Target, a fibronectin type-III domain of the human thrombopoietin receptor: PTPNLHWREISSGHLELEWQHPSSWAAQETCYQLRYTGEGHQDWKVLEPPLGARGGTLELRPRSRYRLQLRARLNGPTYQGPWSSWSDPTRVETA

Starting design, a minibinder of 63 residues: GPPEATREERNAVLREVDRRLRARGISASRAAEAMFDVLPELDGDVSEERKEEFYRRVLRRAA

Backbone model:
Amino acid sequence: PTPNLHWREISSGHLELEWQHPSSWAAQETCYQLRYTGEGHQDWKVLEPPLGARGGTLELRPRSRYRLQLRARLNGPTYQGPWSSWSDPTRVETA
Amino acid sequence: GPPEATREERNAVLREVDRRLRARGISASRAAEAMFDVLPELDGDVSEERKEEFYRRVLRRAA
């Protein structure tokens, strides 16, 4: 499975996100995509963290509900693999 | 104990697993998920016994 996505809200609408690599040896060869959408919307926005990232920040509207999903692929110098499926949605409600 | 695998040795295993999964027509996303599920098993050595166990587990998950 894809890494679990953890989050905390550091101020209204401002999230810090964190996830764990599936393996420490592969961290520098793992690419991620994060996508998110507001509840009831079908338009996803996609972000691509830097190679090897374990998280990031996200600016969302306050007092709003979102679904977040993460996927990964191995993308190193001698092997480039396919994307995993998107993770189960993480539901976020901003203050 | 046995020496840890190099990054190149681990990548060679991943390439071979990808090849075997493609030969069986397994979808890209299912292959990736199965490989990520068992990826920590490549943290140690990559003896031939461990490589074959790894291949079997990935294939079972992807099939």

The site on the target consists largely of loops, including P22–S23, G76–Y79 and P82–S85, together with strand residues T30 and A72–L74 and the helical residue W25. From its first helix, the binder sets L14 against target L74 and Y79, forms hydrogen bonds from R15 to target T78 and from D18 to target Y79, and pairs R7 with target E29 in a salt bridge. Its second helix contributes a row of side chains from A28 to L42, followed by D43 in a loop.

All structures described here, and every gain, loss or lack of change, are estimated by computation rather than measured. Each mutant is compared with the parent sequence, meaning the best design up to that point.

With D37→W in the second helix, the binder is predicted to bind much worse. The aspartate rests against P1 of the target, whereas the tryptophan mutant cannot be placed reliably on the receptor. A large aromatic ring may be a poor substitute for a small, charged group at this edge of the site.

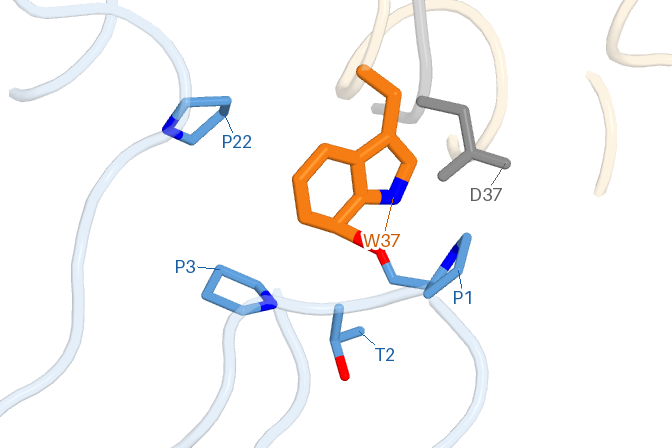
D37→W near target P1, T2, P3 and P22, with the old side chain in gray, the new one in orange and the target's residues in blue. Throughout, dashed lines are the polar contacts of just the one model drawn; the text counts only contacts that most of the models share.

D37→P also comes out far behind in the prediction. The contact with target P1 gives way to a complex with no well-defined arrangement. Besides removing the carboxylate, proline lacks a backbone amide hydrogen and probably disturbs the helix.

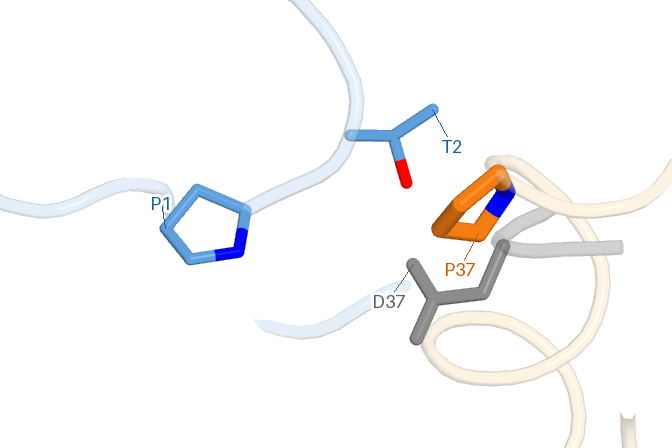
D37→P beside target P1 and T2.

The D37→I mutant is predicted to bind worse. Isoleucine still touches target P1, and binder N11 gains contacts with target G76, P77 and Y79, while binder L39 leaves target S23. These exchanges offer no clear explanation, although the replacements together suggest that position 37 prefers its small, acidic residue.

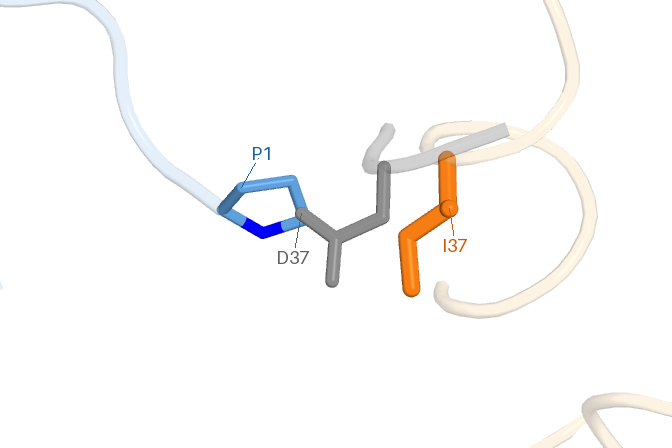
D37→I next to target P1.

In the loop after the second helix, D43→S puts the design far behind in the prediction. The aspartate hydrogen-bonds to target S23 and W25 and lies against the tryptophan; with serine, no dependable binding mode emerges. Serine can form hydrogen bonds too, but it is neutral and may be too short to reach these partners.

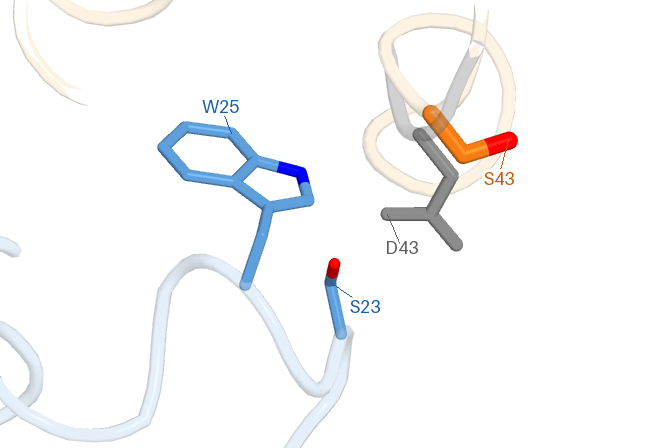
D43→S with target S23 and W25, the mutant superimposed on the parent's pose.

Much worse binding is predicted for A32→Y. The alanine, in the second helix, fits against target P82 and S84, and the mutant has no convincing position on the receptor. A space suited to a methyl group probably cannot hold a phenol ring.

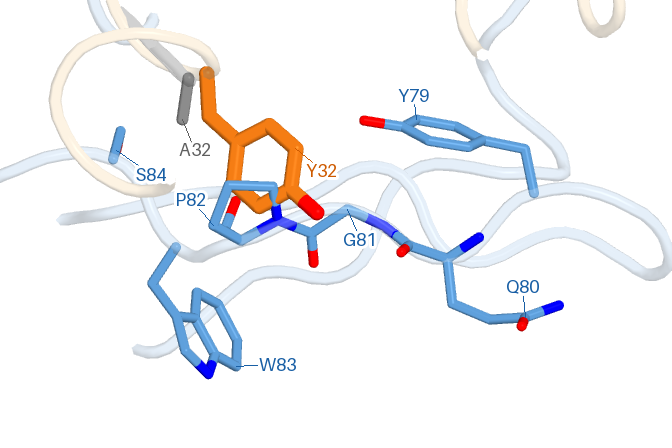
A32→Y alongside the target segment from Y79 to S84.

One helical turn earlier, A28→L comes out behind in the prediction. Alanine touches target P82, but leucine meets target N4, L70 and R71, with a backbone hydrogen bond to N4, and the binder sits differently on the receptor. The added bulk may disfavor the original arrangement.

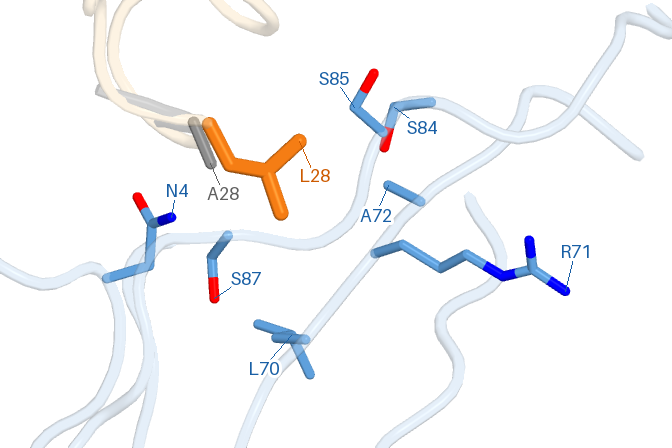
A28→L near target N4, L70 and R71, with the parent binder superimposed on the new pose.

The replacement L14→R, in the first helix, is predicted to make binding much worse. Leucine forms a hydrophobic cluster with target L74 and Y79, while the arginine mutant's placement is uncertain. The likely cost is that of bringing a charge into a largely nonpolar patch.

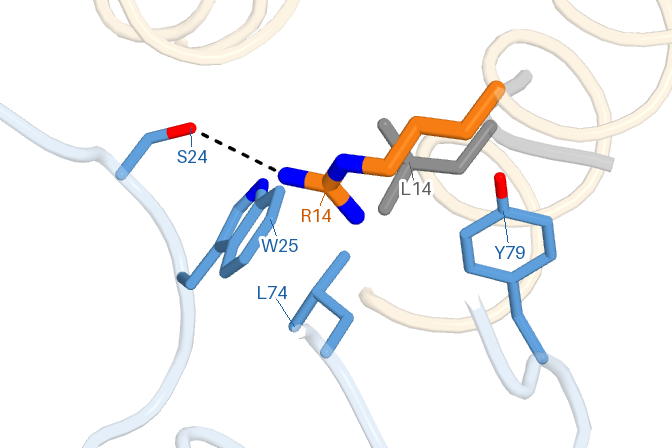
L14→R among target S24, W25, L74 and Y79.

A32→L falls far behind the parent sequence in the prediction. The close fit of alanine against target P82 and S84 again gives way to a poorly defined complex. Since an aliphatic side chain fares like an aromatic one, size seems to be the difficulty.

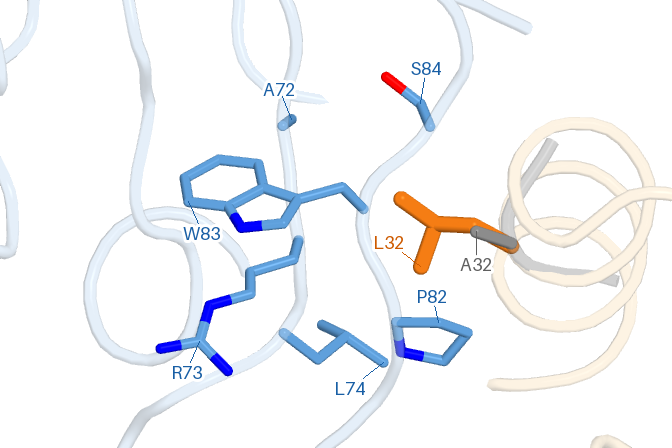
A32→L with target A72–L74 and P82–S84.

With E33→D in the second helix, the design is predicted to bind much better. Aspartate keeps the glutamate's contact with target S84 and its hydrogen bonds to the backbone and side chain of target S85, and now also rests against S85. Being one methylene shorter, it may hold the same carboxylate more snugly and give up less flexibility on binding. The gain comes despite loss of the hydrogen bond from binder D43 to target W25, and this mutant becomes the parent sequence.

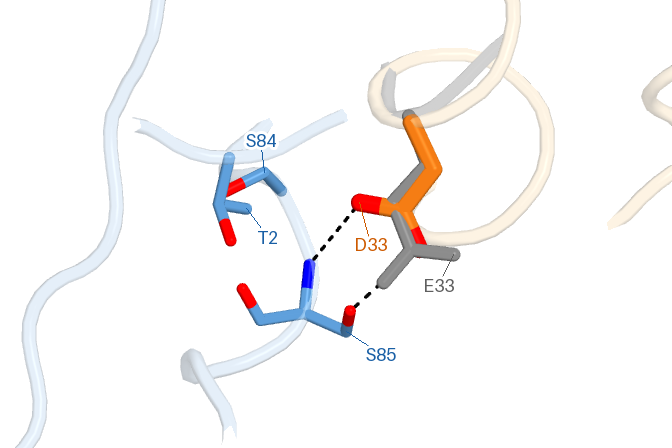
E33→D beside target T2, S84 and S85.

On this background, A31→V comes out about level in the prediction. Neither alanine nor valine makes a persistent contact with the target, which probably explains why extra bulk is tolerated right next to binder A32. The parent sequence keeps its alanine.

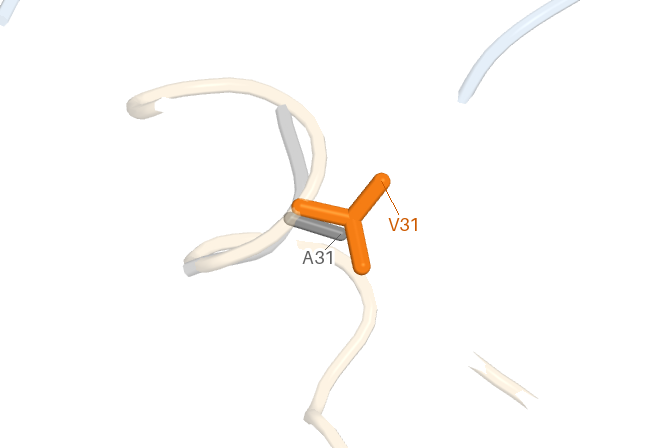
A31→V, with no target residue close enough to be drawn.

The F36→H mutant is predicted to bind much worse. In the parent sequence, phenylalanine reaches from the second helix into a pocket lined by target P22, T30, A72, R73, L74 and S84. Histidine retains R73 and L74 but otherwise meets target W25, G81 and P82, and binder R15 and D33 lose some of their contacts. The smaller, more polar ring appears unable to anchor the helix in the same way.

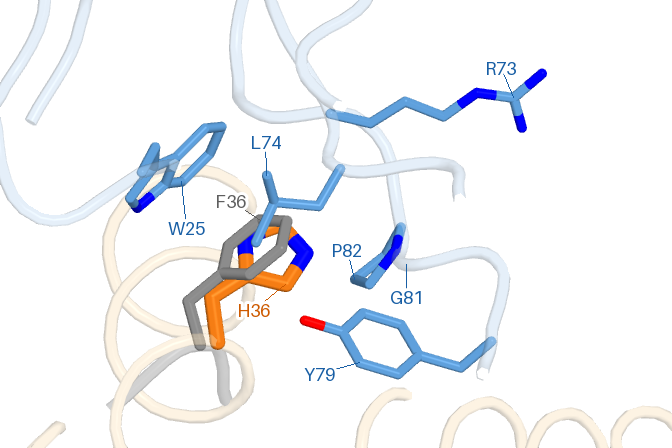
F36→H near target W25, R73, L74, G81 and P82, with the parent binder superimposed on the new pose.

For A28→F, the prediction is worse binding. Phenylalanine stays against target P82, as alanine does, but binder S29 now touches target S85 and binder D33 parts from target S84. As with leucine, a larger residue here seems to disturb how the helix is seated.

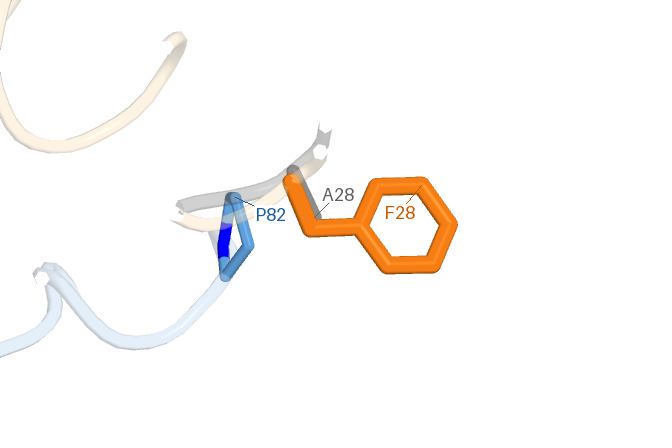
A28→F against target P82.

At the end of the second helix, L42→Q comes out behind in the prediction. Leucine lies against target W25, which glutamine only grazes, and binder L39 loses its contact with target S23. A polar amide is presumably a poorer cover for the indole ring.

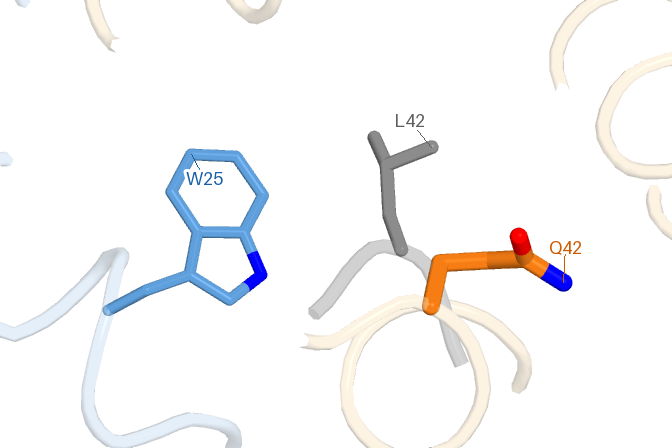
L42→Q next to target W25.

D18→N, in the first helix, is predicted to bind much worse. Asparagine remains in contact with target Y79 but lacks the aspartate's hydrogen bond to it, and binder D33 no longer touches target S84. Because the two side chains are so alike in shape, the result points to the charged carboxylate as the better acceptor for the tyrosine hydroxyl.

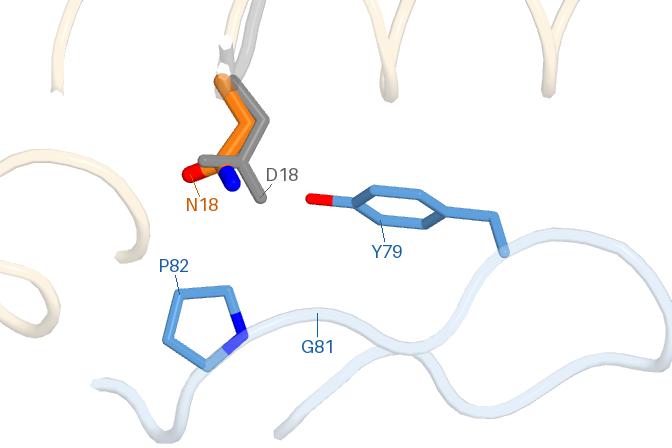
D18→N with target Y79, G81 and P82.

The prediction places A32→I far behind the parent sequence. Isoleucine keeps the contact with target P82 but not with S84. Although new contacts appear around target P22, S23 and W25, binder D18 loses its hydrogen bond to target Y79, and binder D33 and L39 separate from target S84 and L74, respectively. This fits the idea that added bulk at position 32 wedges the helix out of place.

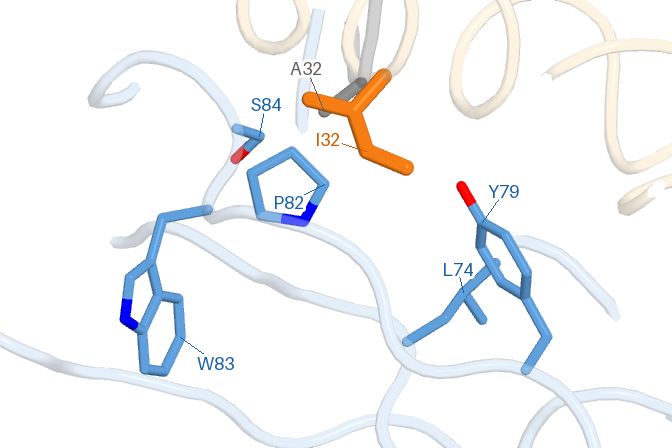
A32→I among target L74, Y79, P82, W83 and S84.

With D33→P, binding is predicted to be much worse. Aspartate lies against target S84 and S85 and hydrogen-bonds to the latter, whereas the proline mutant finds no reliable position. The replacement removes the carboxylate and may also kink the helix.

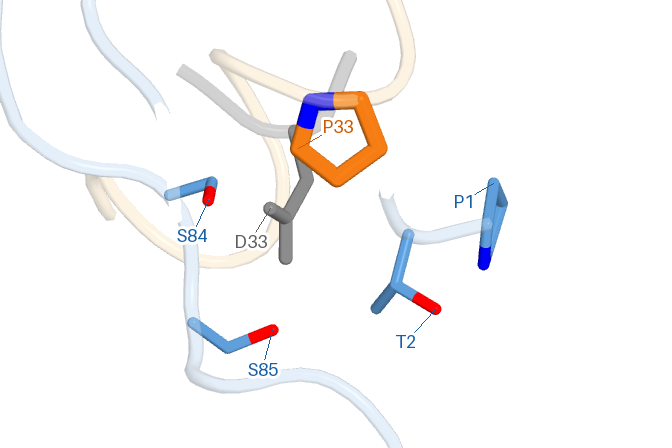
D33→P near target P1, T2, S84 and S85.

F36→Q comes out far behind in the prediction. Glutamine forms a hydrogen bond to the backbone of target A72 but gives up the ring's extensive packing, while binder M35 and L39 lose touch with target Y79 and S23, respectively. Taken with the histidine mutant, this suggests that the pocket needs nonpolar bulk more than a polar partner.

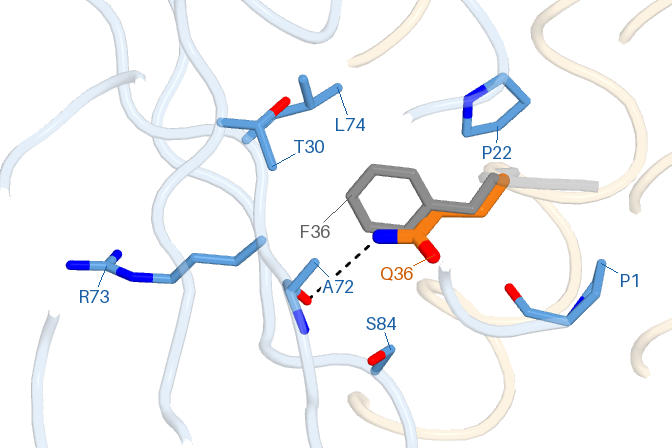
F36→Q surrounded by target P22, T30, A72, R73, L74 and S84.

Much worse binding is predicted for D18→I. Isoleucine cannot reproduce the hydrogen bond to target Y79 and lies against target P82 instead. The binder shifts, with R7 giving up its salt bridge to target E29 and R10 moving from target W25 to Y79. The aspartate may therefore help keep the first helix in register.

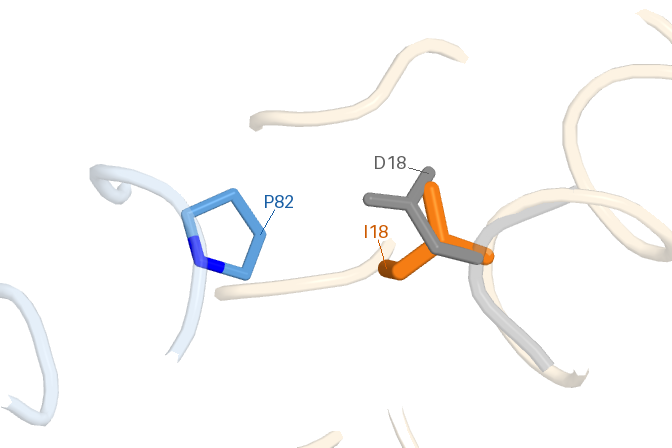
D18→I beside target P82, with the parent binder superimposed on the new pose.

In the third helix, E53→R comes out ahead in the prediction and is carried forward. Neither residue is in sustained contact with the target, yet binder R7 and N11 now touch target P77, and N11 hydrogen-bonds to the backbone of target T78. Direct contacts at position 53 do not explain the gain; an indirect effect of the charge reversal is possible.

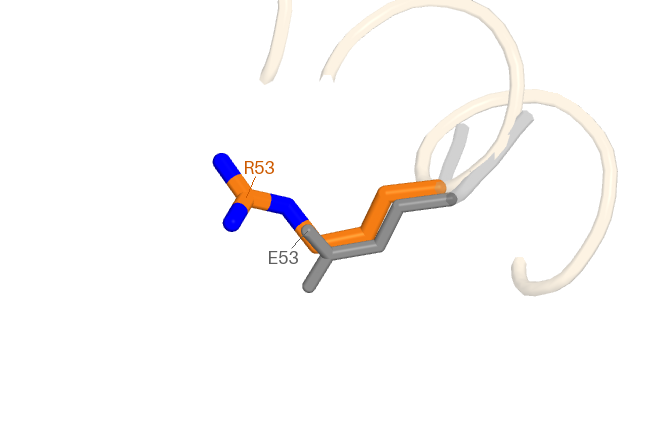
E53→R, with no target residue near enough to be shown.

The best design overall carries E33→D and E53→R. It is predicted to bind much better than the starting design, and its interface is modelled with confidence.

Final sequence: GPPEATREERNAVLREVDRRLRARGISASRAADAMFDVLPELDGDVSEERKERFYRRVLRRAA

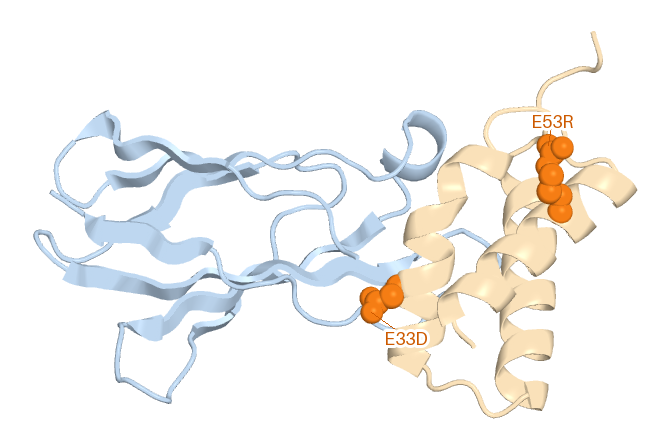
The whole final complex, with the target in pale blue, the binder in pale orange and the side chains introduced by E33→D and E53→R as orange spheres.

For this target, the predictions favor a nonpolar center flanked by well-placed carboxylates. At the center, binder F36 fills the pocket around target A72–L74, L14 covers target L74 and Y79, and L42 lies on target W25. Around them, aspartate is preferred at binder position 18 for target Y79, at 33 for target S85, at 43 for target S23 and W25, and at 37 beside target P1. Binder positions 28 and especially 32, which face target P82, are best kept as small as alanine, and arginine is favored over glutamate at position 53, outside the interface. The predictions argue against polar residues in the hydrophobic center, loss of these aspartates, proline in the second helix, and extra bulk where that helix meets the target's P82–S84 loop.